User: The target is serine acetyltransferase from Pseudomonadota: MAPVLLYRFGSITSNFKIYPLGSLFSLLNRLLFGIEISRFCKIGPGLCIPHPMGVIIGANSIGSNCIIFQGVTIGSKEIDFPVIRKLRPTIGNNVVIGAGAKILGGIYIADDTTIGANAVVTRDILEGGFTYVGIPATRLENND

The starting binder is a nanobody: EVQLVESGGGLVQAGGSLRLSCVASGIDIKDTPVAWYRQPPGNERDWVATIKDDDTAYADSVKGRFTVSRDNAKNTLYLQMNSLEPEDTATYYCWDHYDPIWGQGTLVTVSS

This is the structural model for those sequences.
């Protein structure tokens, strides 16, 4: 996935403190694919973004094998300059985030969680394996 | 530099108890979701328990037997394991989702 490659180049420049070059990679991602990925977000292997348009990833970290659909926003509820880790989401492994979902605040999303399209998640999800839908997002009861 | 060092593993008979520790440096565990994972021999890592702030969650296989806790003054994560079963045999890892780095882990062997 080309946008993930540009993110990884931007992340490398941040690690070597070449911040103006890292900002250029983020700008190229925005111009070419319509996606914004924080260069400070740590992203595990296997991230799939089938339709990158309108995706904004401002998480602290995203685990392995996650799937993020179009129009998803992951970020703080407040302006955090410089970056404030407590204000940003942390996403576990094997999380699927449906199109248009909003994951906001200093919350944690457990492994194997599915977030329904257009859901708004503002509370921690500590136990995985369930699907959350709606505004505000709530767990679907049929996961026994 | 973030480091997570697990300890407290060993050999124990079924029905026994162990307390695992994970000492963190380079981060404050009070500010991050931290978790225990385990890797049984020849298998993938499985989630065991998570603590964030004062909220805890557990995998179904360990509910009622394991308790996760932390001591913020010592920057240490604990896993109290009771009523151990042979299926609990694994290398146990602590995990910081902010800085996803695996340590060497601590081996727990439960004999029947």
């Amino acid at each position: 996935m080309a946008p993930v490659l540009l993110y990884r180049f931007g992340s490398i420049t941040s690690n070597f403190k070449i911040y103006p070059l890292g900002s250029l990679f983020s700008l190229l991602n925005r111009l070419l694919f319509g996606i914004e990925i924080s260069r400070f977000c740590k992203i595990g292997p296997g991230l799939c973004i089938p339709h990158p348009m309108g995706v904004i990833i401002g998480a602290n970290s995203i685990g392995s094998n996650c799937i993020i659909f179009q129009g998803v926003t992951i970020g703080s509820k407040e302006i955090d300059f410089p970056v404030i880790r407590k204000l940003r989401p942390t996403i576990g492994n094997n999380v699927v985030i449906g199109a248009g979902a909003k994951i906001l605040g200093g919350i944690y999303i457990a492994d194997d969680t599915t977030i329904g399209a257009n859901a708004v998640v503002t509370r921690d999800i500590l136990e995985g394996g369930f699907t959350y839908v709606g505004i505000p997002a709530t767990r679907l009861e049929n996961n026994d | 530099e973030v480091q997570l060092v697990e300890s407290g593993g060993g050999l124990v008979q079924a029905g026994g108890s162990l307390r695992l520790s994970c000492v963190a440096s380079g981060i404050d565990i009070k500010d991050t979701p931290v978790a225990w994972y385990r890797q049984p021999p020849g298998n993938e890592r499985d989630w065991v328990a998570t603590i964030k702030d004062d909220d805890t969650a557990y995998a179904d296989s360990v509910k009622g037997r394991f308790t996760v806790s932390r001591d913020n003054a010592k920057n240490t994560l604990y896993l109290q394991m009771n009523s151990l079963e042979p299926e609990d045999t694994a290398t146990y890892y602590c995990w910081d989702h902010y800085d996803p780095i695996w340590g060497q882990g601590t081996l727990v062997t439960v004999s029947s």

Where do they meet?

Advisor: The site is mostly target loops, plus the helical R85 and K86. Numbering runs sequentially along each chain, not by an antibody scheme. Binder P33, T50, K52 and H97 gather around target Y108. The binder's CDR2 loop lies by target D124 and L126, while its CDR3 reaches the positively charged K42 and R85. All structures and binding changes here are computed predictions, not measurements.

User: Does Y to D at position 98 of the binder favour binding or disfavour it?

Advisor: It is predicted to disfavour it, so the start remains the working design. In CDR3, Y98 rests against target N60 and R85 and hydrogen bonds with R85. Aspartate bonds to target K42 and N60 instead, and the binder's neighbouring D99 loses its salt bridge to R85.

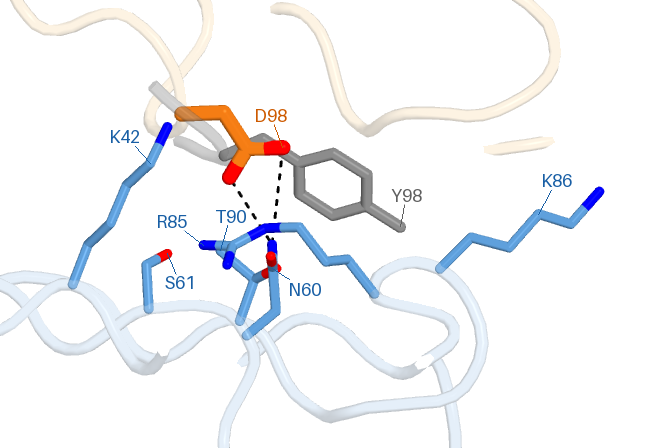
Y to D at position 98, with the old side chain gray, the new one orange, and target residues including K42, N60 and R85 blue. Only one of the repeated predictions is pictured each time, with dashes for its possible hydrogen bonds; the discussion ignores those that don't recur across predictions.

User: Does K to D at position 52 strengthen the binder's hold?

Advisor: No, predicted binding gets far weaker. K52, in CDR2, forms a salt bridge with target D124, hydrogen bonds to the G106 backbone and lies along I107 and Y108. The variant cannot be placed reliably, but a short acid would probably fall short of these partners and repel D124.

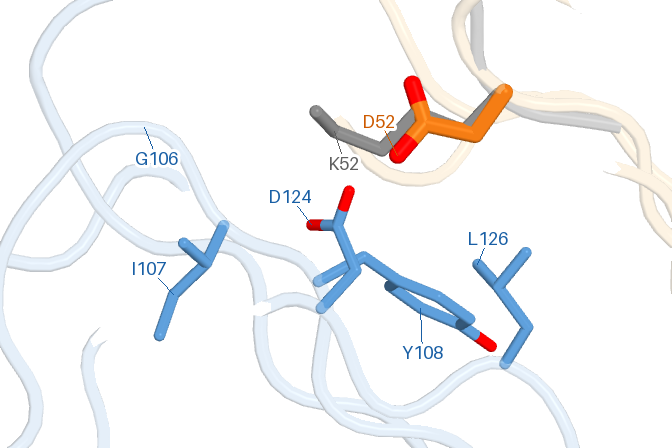
K to D at position 52, laid onto the earlier design's pose beside target G106, Y108 and D124.

User: Should the variant with K to P at position 52 bind worse than the working design?

Advisor: Yes, it is expected to bind far worse, so K52 stays. No dependable bound arrangement emerges. Proline has neither lysine's reach nor its charge, which suggests that merely avoiding an acid beside target D124 is not enough.

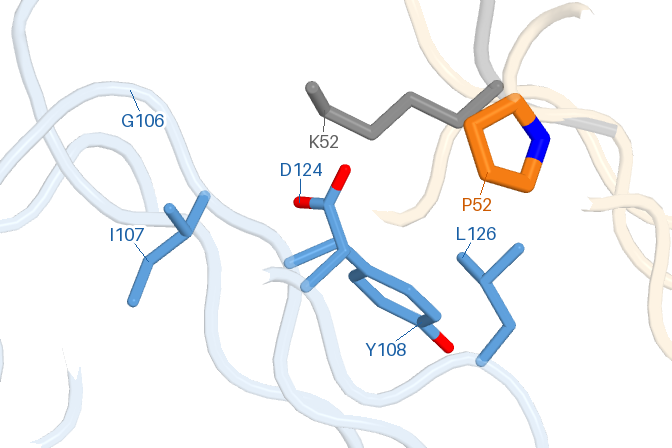
K to P at position 52, overlaid on the earlier design's pose near target I107, Y108 and D124.

User: Is Y to S at position 98 predicted to be an improvement?

Advisor: No, it comes out roughly equal and is not kept. Serine only grazes target K42, S61 and R85, and binder D99 again loses its bridge to R85. Since losing both ring and bridge is tolerated here, aspartate's penalty may come from its charge.

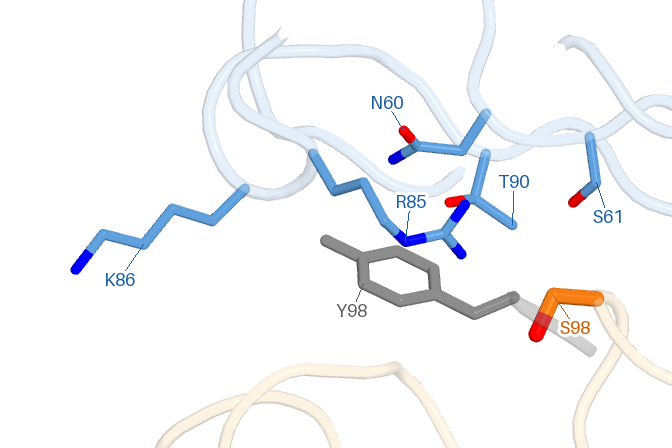
Y to S at position 98, near target N60, S61 and R85.

User: Does Y to L at position 98 make the binder stickier?

Advisor: No, it is modelled as about equally sticky, and Y98 remains. Leucine still leans on target N60 but gives up tyrosine's contacts with R85, so those appear dispensable.

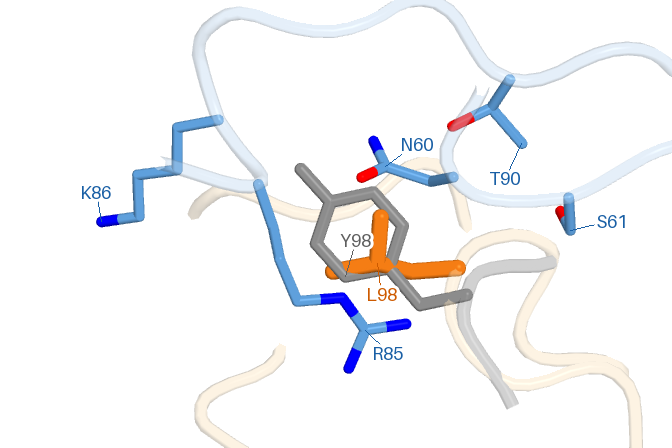
Y to L at position 98, with target N60, R85 and K86.

User: Does H to W at position 97 favour binding or disfavour it?

Advisor: It favours binding in the prediction and joins the working design. This CDR3 residue keeps histidine's backbone hydrogen bond to target S61, along with its bond and packing against Y108. The larger ring also covers target G63, T90, G92 and N93. That extra buried surface probably outweighs the lost contact between binder W47 and target E127.

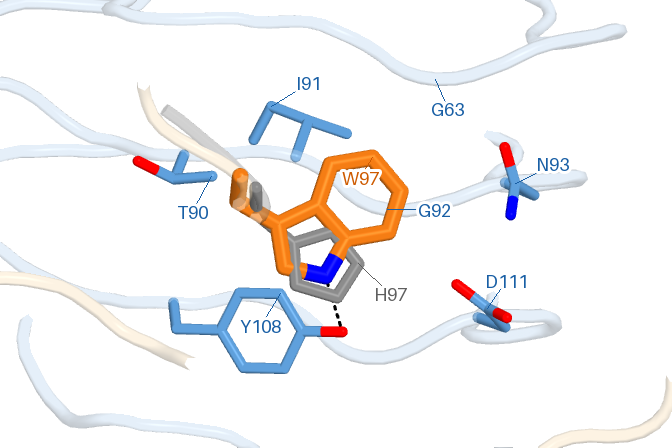
H to W at position 97, among target G63, T90, G92, N93 and Y108.

User: Does A to L at position 57 strengthen the hold on the target?

Advisor: No, computed binding is much weaker, so A57 stays. This CDR2 alanine sits against target L126. The variant has no trustworthy placement, so it is only an inference that leucine is too bulky for the gap.

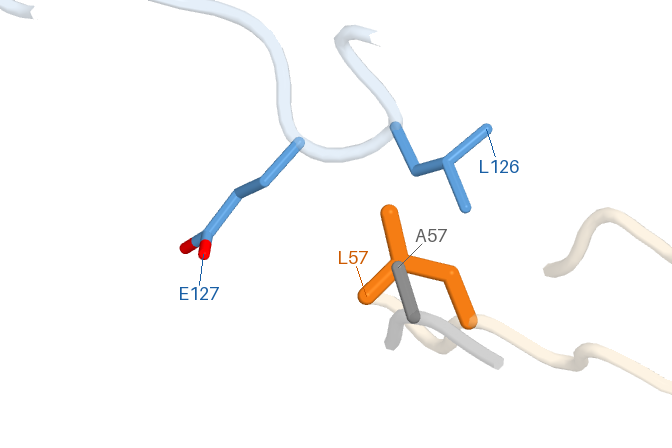
A to L at position 57, beside target L126 and E127.

User: Should T to S at position 50 leave binding worse than in the working design?

Advisor: Yes, far worse by prediction, and T50 is retained. In CDR2, it presses against target Y108. Serine lacks only a methyl group, which may be important against that ring, though the variant's placement is too uncertain to confirm this.

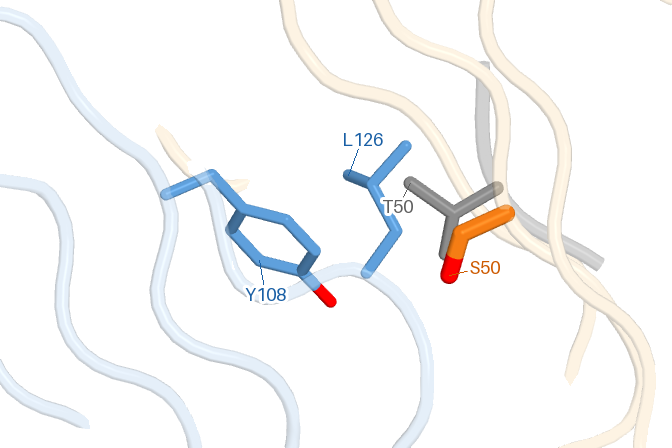
T to S at position 50, near target Y108 and L126.

User: Is P to L at position 100 predicted to improve on the working design?

Advisor: Yes, it is a predicted improvement and is carried forward. Proline at this CDR3 position touches target K42, whereas leucine also reaches I43 and S61. The longer nonpolar side chain likely fills more of the space along these loops.

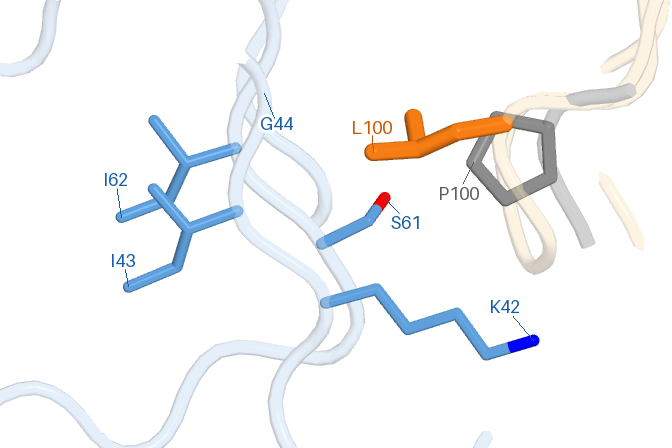
P to L at position 100, with target K42, I43 and S61.

User: With W97 and L100 in place, does Y to D at position 98 make the binder stickier?

Advisor: No, it is predicted to be far less sticky and is dropped. The residue leaves target N60 and R85 for a salt bridge with K86 and contacts with Y108. Despite some gains elsewhere, binder P33 loses target T90, binder T50 loses Y108, and binder K52 loses its bond to G106. The new charge pair may pull the binder out of its better fit.

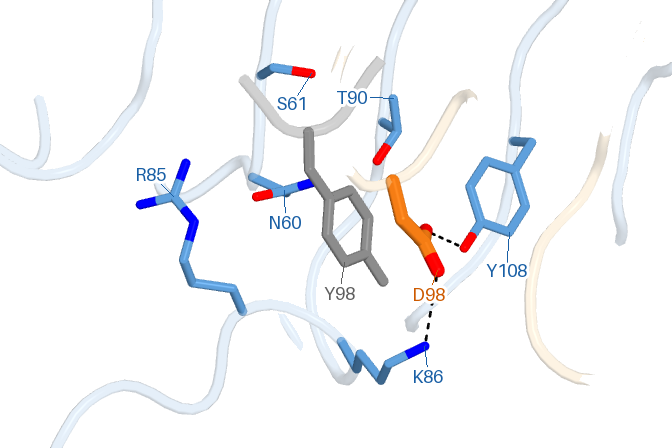
Y to D at position 98, near target N60, R85, K86 and Y108.

User: Does W to R at position 97 favour binding or disfavour it?

Advisor: It is expected to disfavour it, so W97 stays. Arginine keeps the hydrogen bonds to target S61 and Y108 and adds a salt bridge with D111, but no longer covers G63 or N93. A broad ring seems worth more here than a matching charge.

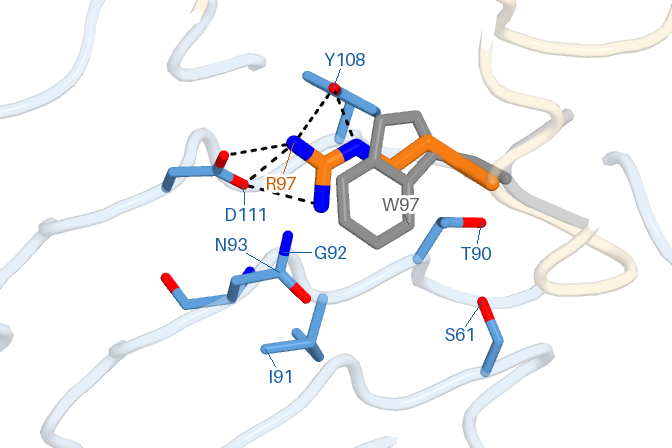
W to R at position 97, among target G92, N93, Y108 and D111.

User: Does P to V at position 33 strengthen the binder's grip?

Advisor: Yes, predicted binding strengthens, and the mutation enters the working design. In CDR1, valine keeps proline's contact with target Y108 but loses T90. Binder D53 also no longer sits close to the like-charged target D124. That may ease repulsion, but the contacts do not clearly explain the gain.

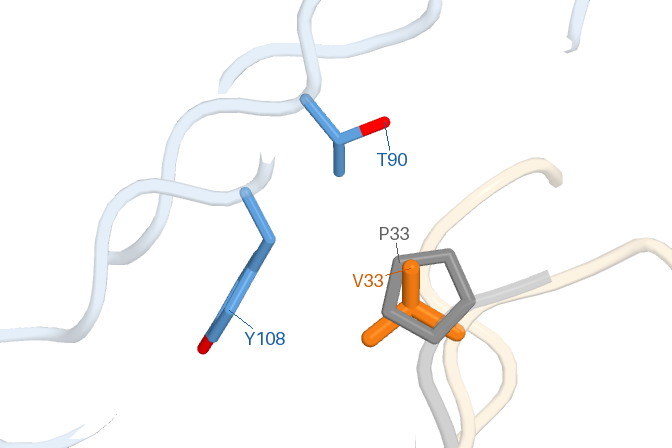
P to V at position 33, beside target T90 and Y108.

User: Should the variant with D to I at position 28 bind worse?

Advisor: No, it is expected to bind about the same, and D28 remains. Neither side chain makes lasting contact with the target from this part of CDR1, which probably explains the indifference.

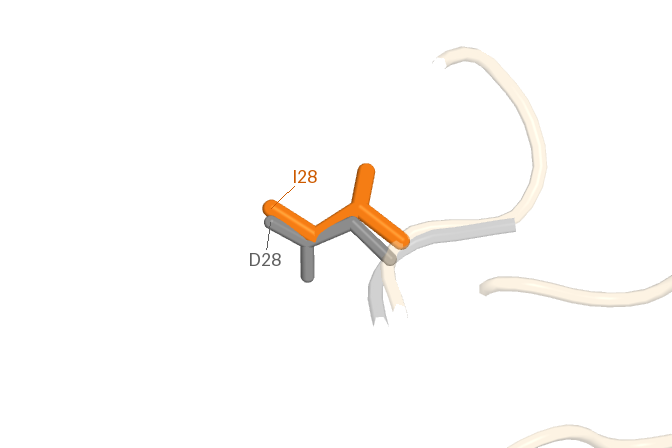
D to I at position 28, with no target residue close enough to be drawn.

User: Is Y to W at position 98 predicted to be a step forward?

Advisor: No, it is roughly equal and is not adopted. Tryptophan preserves tyrosine's contacts with target N60 and R85, touches K86 and hydrogen bonds to T90. These additions bring no clear predicted benefit, for reasons the contacts leave open.

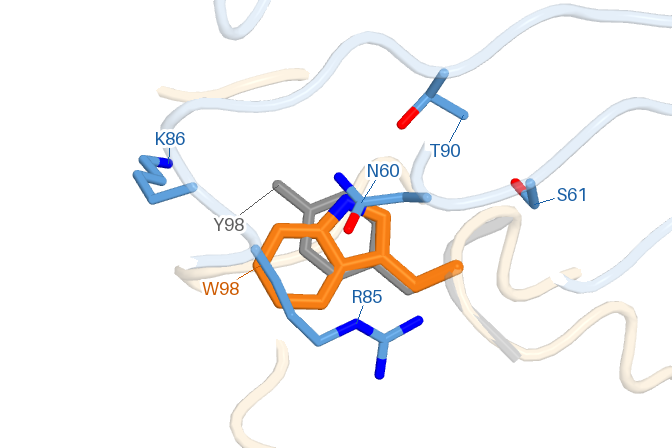
Y to W at position 98, with target N60, R85, K86 and T90.

User: Does W to E at position 97 make the binder stickier?

Advisor: No, it is modelled as much less sticky and is set aside. Glutamate still bonds to target S61 and Y108, but loses the ring's coverage of G63, T90, G92 and N93 and puts negative charge near D111. Binder Y98 also loses its backbone bond to target R85. Lost packing and repulsion probably compound each other.

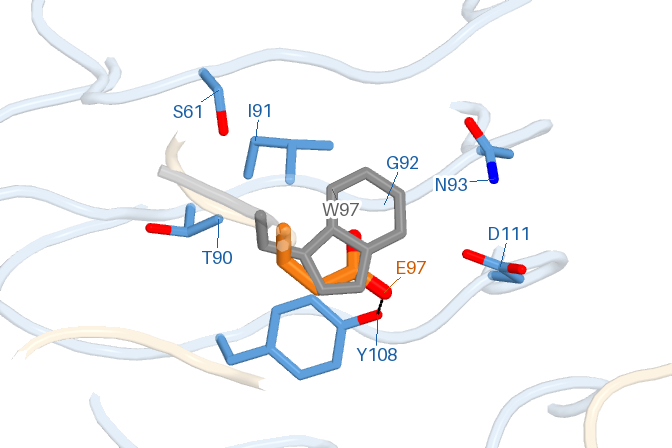
W to E at position 97, near target T90, N93, Y108 and D111.

User: Does D to R at position 99 favour binding or disfavour it?

Advisor: It is predicted to disfavour it strongly, so D99 stays. This CDR3 aspartate forms salt bridges with target K42 and R85. Arginine removes them and brings a positive charge near R85, likely turning attraction into repulsion. Binder Y98's backbone bond to R85 disappears too.

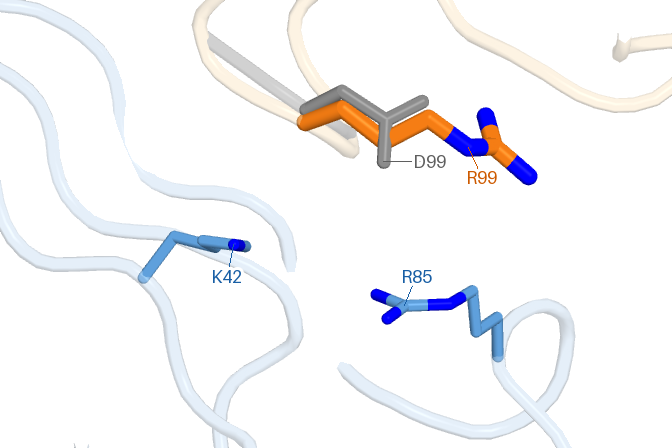
D to R at position 99, beside target K42 and R85.

User: Which design is best overall?

Advisor: It combines H to W at position 97, P to L at position 100 and P to V at position 33. It is predicted to bind far better than the start, with a confidently modelled interface.

Its sequence is: EVQLVESGGGLVQAGGSLRLSCVASGIDIKDTVVAWYRQPPGNERDWVATIKDDDTAYADSVKGRFTVSRDNAKNTLYLQMNSLEPEDTATYYCWDWYDLIWGQGTLVTVSS

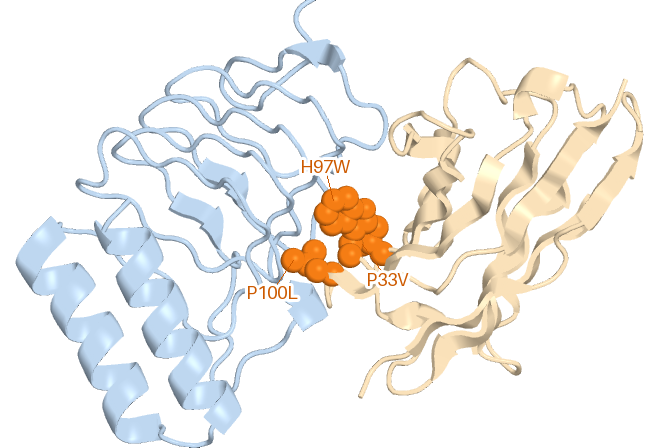
The whole final complex, with the target pale blue, the binder pale orange and side chains that differ from the start as orange spheres.

User: What does this target want from a binder?

Advisor: The predictions favour close packing around target Y108, supplied by binder V33, T50, K52 and a broad aromatic ring at 97 that also covers the neighbouring loops. They favour lysine at binder position 52 opposite target D124, and an acid at 99 facing target K42 and R85. Leucine suits binder position 100, while small alanine suits 57, against target L126.

Binder position 28 tolerates isoleucine, and 98 accepts uncharged side chains of quite different sizes. The predictions argue against aspartate at 98, charged replacements for W97, losing K52, reversing the charge at 99, trimming T50 or adding bulk at 57. A new salt bridge does not appear worth the loss of established packing.